The target is a MmcQ/YjbR family DNA-binding protein from Hyphomicrobiales, possibly a single domain of it. Its site consists mostly of strands and loops, and the binder is a nanobody.

Target sequence: MTPEDVRRIALELPAATEKSHFGKPDFRVRDRVFATLPEDGNAVVKLTRDQQEMMCAAEPAVFRPVDGGWGKQGWTLVMLAVADEKTLRSVLVTVWRNTAPATLRKAFDLAGGGNRIDVGQRN

Starting nanobody: QVQLVESGGGVVQPGRSLRLSCAASGSTFRILIIGWYRQAPGKQRELVASIFRPLDTPNYADSVKGRFTISRDNSKNTMYLQMNSLKPEDTAVYYCYAELDSDEDDDEDSELDYWGQGTQVTVSS

Structure prediction before any mutation:
């Protein structure tokens, strides 16, 4: 996947917006950051510690904690070059849900958006 | 909650240097993005430089790239803006800016953006 794919998928999520810092975008819901593109080729996302542990164990080539104290708080590198669209969609929905207000999250779930994995991945 | 106090502004001749400081206090461990904005009279406030703290990645406006350097002293909770080769067009009030990472105790109305009082930089011959 690419940074362009992150932008496309993140901006499809309810009330998601983009703020750019001189070509380094971040993605927000109600002005709270859930994902960033701080460098070429990779994303950084805010996972809970439990989500980070589970995802890094399940897909260690894709997910890696950020170094130091930020990583211990759940900030996680997403290796876009080896992530497929299903995985990227799943993690972006997950971190959007972690950050979105409860009212938005509930509305998303009622609309059938609670699935973390895109079921449409076909050759 | 965070407080930001700028210092180091002044009047200098073109081609000279200044170093701005921003001392942060309060919930500084939550600061996700820290940086500098500036506002010239009659203009909108513009981003000059920022750091994304998880990766410690600096970013700069094209107009200051190569002349200005943003840095941090983690032990002092202080950010700096080294401004070299100053031009008259750099004349502005410079504001320290911080944006906090949201946490589970924040509601959707919680303020996450914090500003310093501003420090004047004037570049004139």
């Amino acid at each position: 996947m690419t940074p362009e794919d992150v932008r496309r998928i993140a901006l499809e999520l309810p009330a998601a917006t983009e703020k750019s810092h001189f070509g380094k975008p971040d993605f927000r819901v109600r002005d709270r950051v859930f994902a960033t593109l701080p460098e070429d080729g990779n994303a950084v996302v805010k996972l809970t510690r439990d989500q980070q542990e589970m995802m890094c164990a399940a897909e260690p080539a894709v997910f890696r904690p950020v170094d130091g104290g930020w990583g211990k708080q759940g900030w996680t590198l997403v290796m876009l070059a080896v992530a497929d669209e299903k995985t990227l969609r799943s993690v972006l929905v997950t971190v959007w849900r972690n950050t979105a207000p409860a009212t938005l999250r509930k509305a998303f779930d009622l609309a059938g958006g609670g699935n973390r994995i895109d079921v449409g991945q076909r050759n | 909650q965070v407080q930001l106090v700028e210092s180091g502004g002044g009047v200098v001749q073109p081609g000279r240097s200044l170093r701005l400081s921003c001392a942060a206090s309060g919930s500084t461990f939550r600061i996700l993005i820290i940086g500098w904005y500036r506002q010239a009279p009659g203009k909108q406030r513009e981003l000059v430089a920022s750091i994304f703290r998880p990766l410690d990645t600096p970013n700069y406006a094209d107009s200051v790239k190569g002349r200005f350097t943003i840095s941090r002293d983690n032990s002092k909770n202080t950010m700096y803006l080294q401004m070299n080769s100053l031009k008259p067009e750099d004349t502005a009030v410079y504001y320290c800016y911080a944006e906090l990472d949201s946490d589970e105790d924040d509601d959707e109305d919680s303020e996450l953006d914090y500003w310093g009082q501003g420090t004047q930089v004037t570049v004139s011959s």

Every structure and outcome here is a computer prediction, and none has been measured in an assay. Numbering runs sequentially along each chain rather than following an antibody scheme. Swaps are always in the binder, and each design builds on the running best, initially the starting nanobody.

## Design 1

Tighter or looser predicted binding after F29→L and L112→E?

Result: Looser. In CDR3, L112 rests against target R32, while glutamate finds no steady partner despite its complementary charge. Binder S110 also loses its backbone hydrogen bond to R32. CDR1 position 29 only grazes target W70 either way, so the CDR3 swap is the likelier cause.

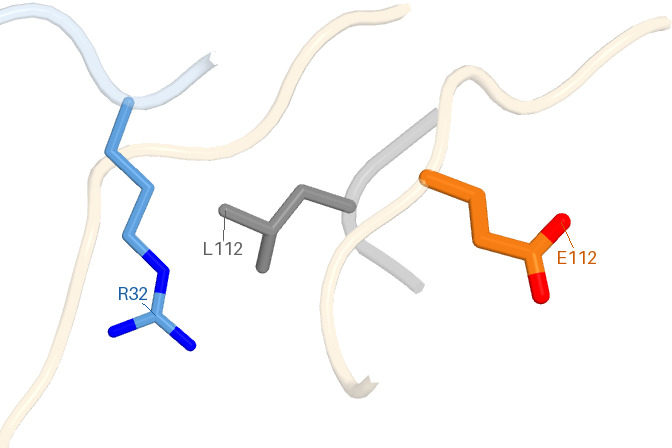
L112→E beside target R32, with the old side chain gray, the new one orange and target residues blue. Each close-up shows one of several predicted models, with close polar atoms joined by dashes; the text counts only contacts that most of the models share.

## Design 2

What are L32→D, I33→K and D109→S likely to do to predicted binding?

Result: Diminish it greatly. No reliable pose emerges. L32 in CDR1 lies against target V33, W70 and W75, a greasy patch where aspartate would probably be costly to bury. The other two positions barely reach the target, but their swaps may contribute.

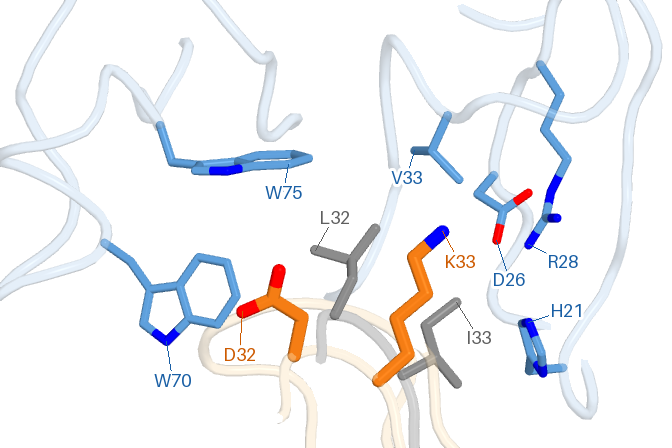
L32→D and I33→K laid onto the earlier pose, near target V33, W70, W75 and R28.

## Design 3

Do F52→T, E99→F and S110→Y leave predicted binding unchanged?

Result: No, it falls sharply. The binder cannot be placed with confidence. Threonine removes the CDR2 ring covering target T36, P38, V44 and W75, and phenylalanine cannot replace E99's salt bridges from CDR3 to target K19 and R28. Either loss could matter, as could added bulk near target R32.

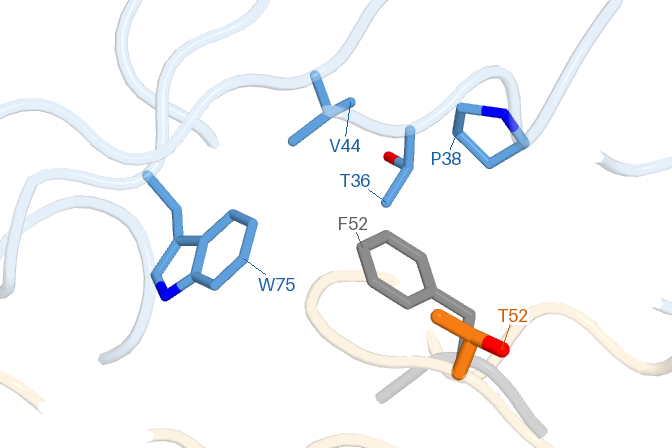
F52→T with target T36, P38, V44 and W75.

## Design 4

Stronger or weaker modelled binding after I33→T and R53→K?

Result: Weaker. Lysine in CDR2 still leans on target W70, but threonine gives up I33's light touch on target H21, D26 and R28. Binder E99 also loses its salt bridge to target K19. Perhaps I33 helps position its neighbours.

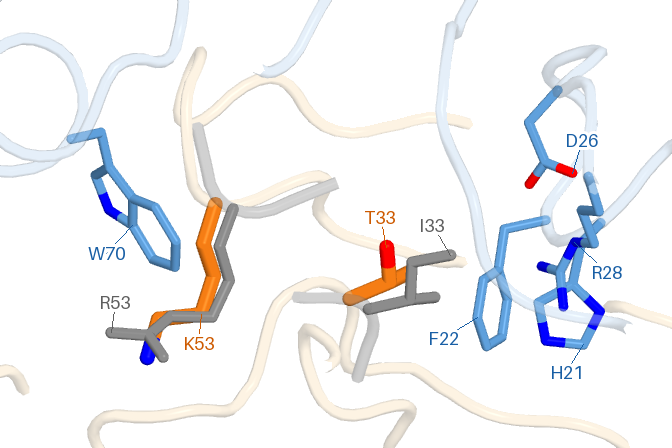
I33→T and R53→K near target H21, D26, R28 and W70.

## Design 5

What should I33→Q and D101→L do to predicted binding?

Result: Reduce it. Leucine in CDR3 keeps D101's packing against target K46 and W75 but forfeits the salt bridge to K46. Glutamine hardly engages the target, and binder E99 again lets go of target K19. Neither swap can be singled out.

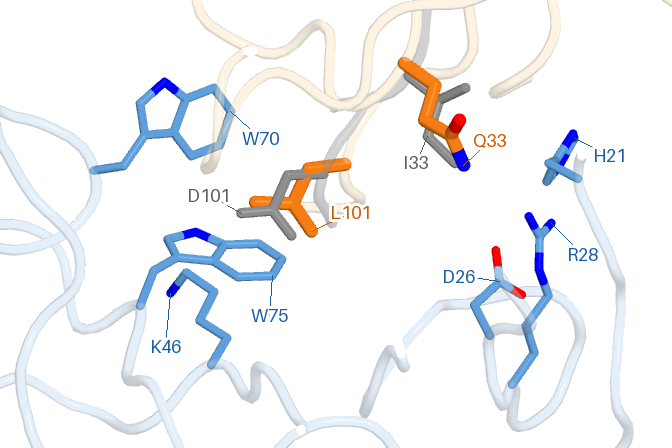
D101→L and I33→Q near target K46, W75, H21 and D26.

## Design 6

Does predicted binding stay the same with L32→F and D101→W?

Result: No, it goes up. Both swaps enter the running best. F32 meets target V33, W70 and W75, as leucine does, while W101 lies against target K46 and W75. The K46 salt bridge is therefore dispensable here. Broad aromatic rings plausibly cover this surface more fully, though the pair shares the credit.

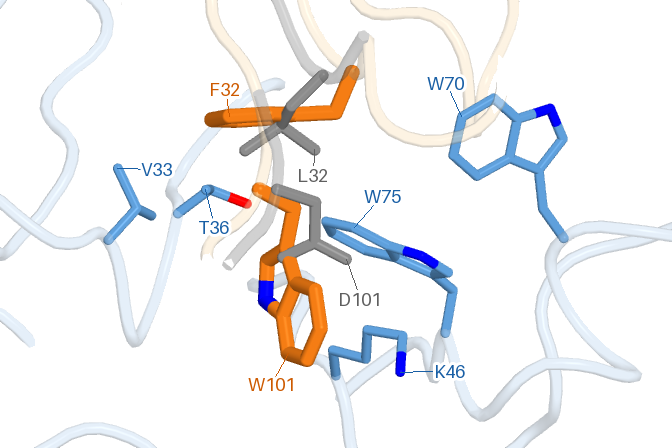
L32→F and D101→W among target V33, K46, W70 and W75.

## Design 7

Tighter or looser computed binding after F52→Y and L112→M?

Result: Tighter. Both swaps are carried forward. Tyrosine preserves the ring's packing on target T36, P38 and V44 and adds a hydrogen bond to T36. Flexible methionine settles against target R32, which L112 only brushes in design 6. Either gain could account for the improvement.

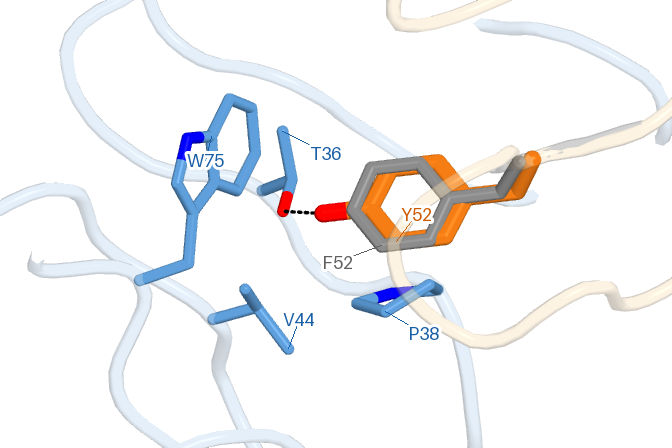
F52→Y with target T36, P38, V44 and W75.

## Design 8

What are R53→Y, Y97→F and D106→N expected to do to binding?

Result: Diminish it greatly. The model finds no trustworthy pose. Of the original residues, only R53 makes a firm contact, with target W70, whose ring may suit a long, positive side chain. Y97 and D106 in CDR3 just skim target H21 and R32, respectively.

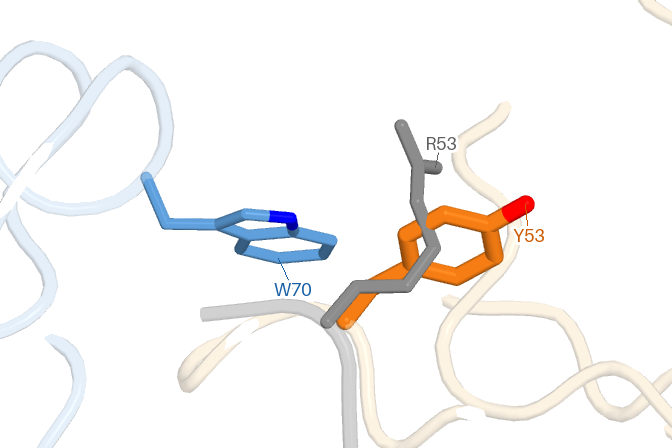
R53→Y beside target W70.

## Design 9

Do L55→I and E99→D leave predicted binding unchanged?

Result: Yes, roughly, and the running best stays. Isoleucine in CDR2 retains target P38, E39 and V66 but loses V44. Aspartate keeps the salt bridge to target R28, trading a hydrogen bond to target H21 for a bridge to K19. Preserving each position's chemistry seems to be tolerated.

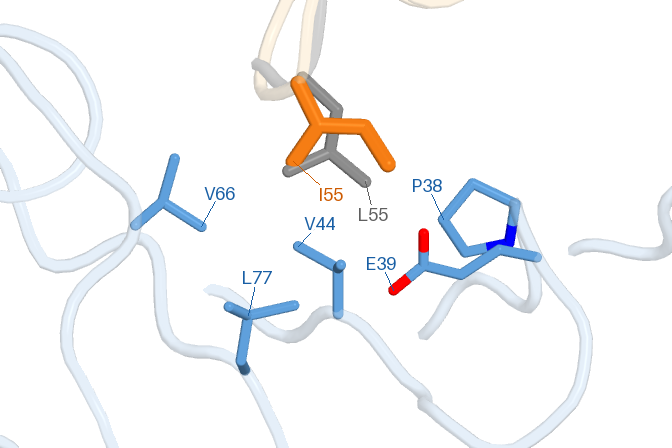
L55→I near target P38, E39, V44 and V66.

## Design 10

Firmer or looser predicted binding after R53→L, P54→L and D107→F?

Result: Far looser. The pose shifts. L53 hardly reaches target W70, and F107 loses D107's backbone hydrogen bond to target R32. L54 still meets target W70 and W75, but binder Y52 leaves target T36 and P38. Removing proline's rigidity may help unsettle CDR2.

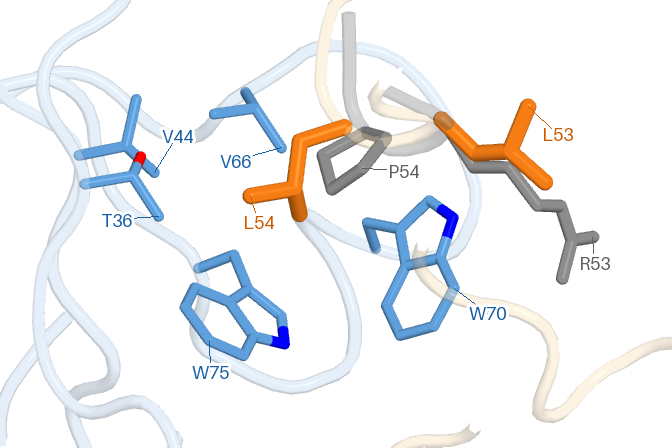
P54→L and R53→L near target V44, W70 and W75.

## Design 11

What are Y97→F and E99→P likely to do to modelled binding?

Result: Weaken it substantially. Both new residues touch target H21 in a shifted pose, but the salt bridge to target R28 and the hydrogen bond to H21 disappear. Since aspartate is tolerated at position 99, losing the negative charge is a plausible cause. Proline may also distort CDR3.

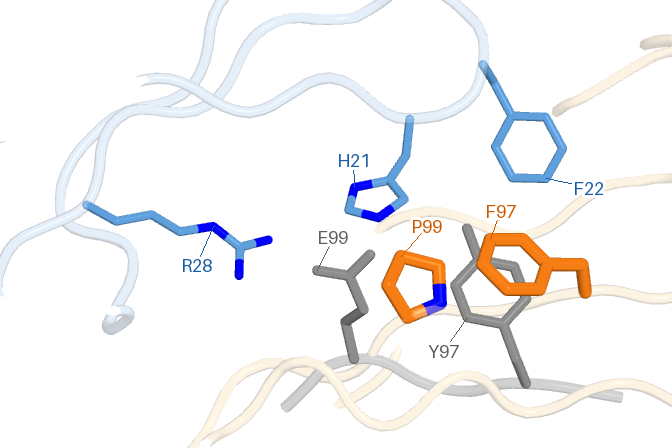
E99→P and Y97→F with target H21, F22 and R28.

## Design 12

Is predicted binding unchanged by P54→G and N59→P?

Result: No, it drops steeply. No dependable pose remains. P54 normally sits against target W70 and W75, and N59 against target F22 and K24. Glycine frees the backbone while proline restricts it, so either could disrupt the shape of CDR2.

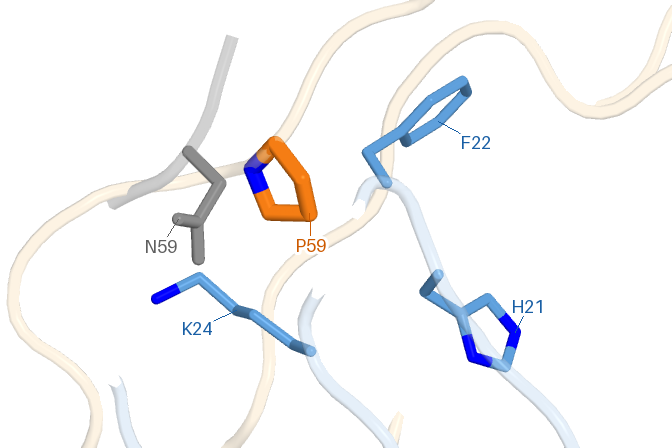
N59→P near target H21, F22 and K24.

## Design 13

Tighter or looser predicted binding after Y52→K and N59→Y?

Result: Looser. Lysine forms a salt bridge with target D26 and a hydrogen bond to the backbone of target K24, but abandons T36, P38 and V44. Y59 stays against target F22. The new polar contacts apparently do not make up for the lost ring packing.

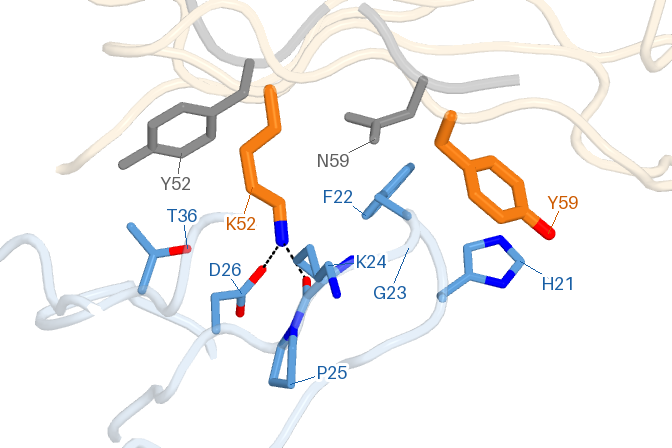
Y52→K and N59→Y near target F22, K24, D26 and T36.

## Design 14

What are F29→L, P58→R and S102→A predicted to do to binding?

Result: Enhance it. All three join the running best, although their own contacts explain little. L29 still grazes target W70, R58 in CDR2 has no steady partner, and A102 in CDR3 rests on target R32 as serine does.

The benefit may be indirect: binder W101 gains a hydrogen bond to the backbone of target V33, and binder S50 and L55 reach target F22 and L77, respectively. F29→L also appears in design 1, so its own effect remains uncertain.

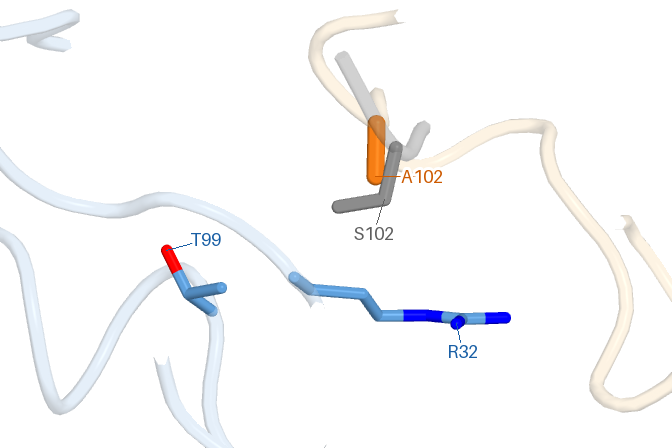
S102→A beside target R32.

## Design 15

Do F32→Y, P54→T and D113→E leave computed binding as it is?

Result: No, it goes far down. Y32 hydrogen-bonds to target D26 and R28 but leaves W70, and binder Y52 loses its hydrogen bond to target T36. T54 touches target V44, W70 and W75, while E113 in CDR3 forms a salt bridge with target K19. These new contacts may come at the expense of the existing fit.

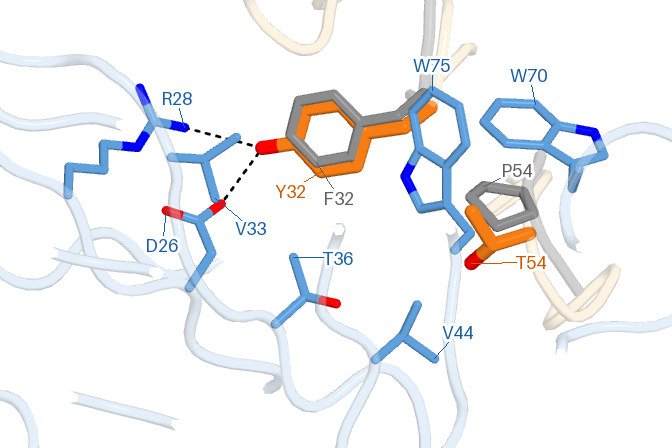
F32→Y and P54→T near target D26, R28, V44 and W70.

## Design 16

Stronger or weaker predicted binding after Y52→W and A102→D?

Result: Much weaker. Tryptophan reaches target W75 but lacks the hydrogen bond to T36, while D102 gains a salt bridge to target R32. Binder W101 loses both its bond to the target V33 backbone and its packing on V45. Either larger side chain might be nudging W101 out of place.

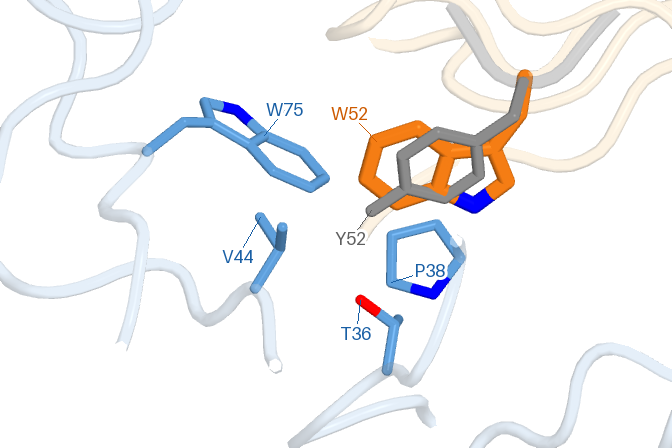
Y52→W with target T36, P38, V44 and W75.

## Design 17

What are I33→V, Y97→P and E108→L likely to do to predicted binding?

Result: Diminish it greatly. Valine keeps I33's contact with target H21, while P97 and L108 hold nothing steadily. Binder F32 leaves target W70, and binder E99 and D107 lose their hydrogen bonds to target H21 and R32. Proline at the base of CDR3 may disturb the whole loop.

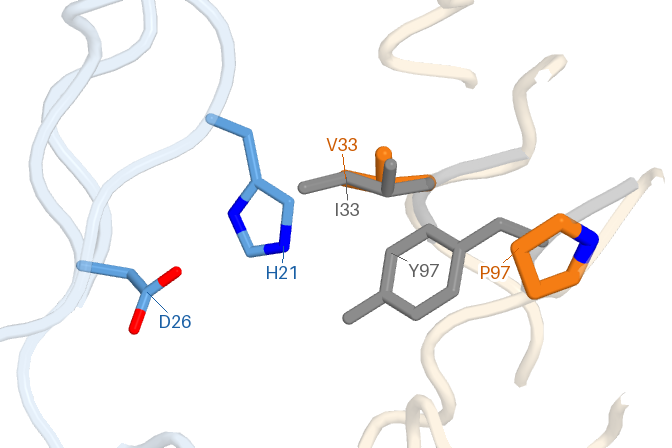
I33→V and Y97→P near target H21 and D26.

## What this target wants

Design 14 is the overall best, with a confident modelled interface and far better predicted binding than the start. It carries F29→L, L32→F, F52→Y, P58→R, D101→W, S102→A and L112→M.

Final nanobody: QVQLVESGGGVVQPGRSLRLSCAASGSTLRIFIIGWYRQAPGKQRELVASIYRPLDTRNYADSVKGRFTISRDNSKNTMYLQMNSLKPEDTAVYYCYAELWADEDDDEDSEMDYWGQGTQVTVSS

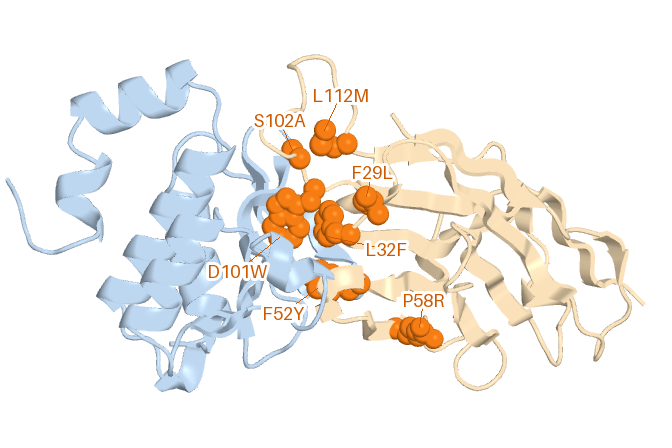
The final complex, with the target pale blue, the binder pale orange and side chains that differ from the start as orange spheres.

The predictions favor three aromatic binder residues: F32 against target V33, T36 and W70; Y52 over target P38 and V44, hydrogen-bonded to T36; and W101 among target V33, F34, V45, K46 and W75.

Around these, they favor an acid at binder position 99 for target R28, a branched hydrophobic residue at 55, and uncharged packing on target R32 from A102 and M112. Binder I33, R53, P54 and Y97 seem best retained, though each is only ever changed alongside other swaps.

The predictions argue against new prolines in CDR2 or CDR3, charge at binder positions 32 and 52, and gaining a salt bridge at the cost of established packing.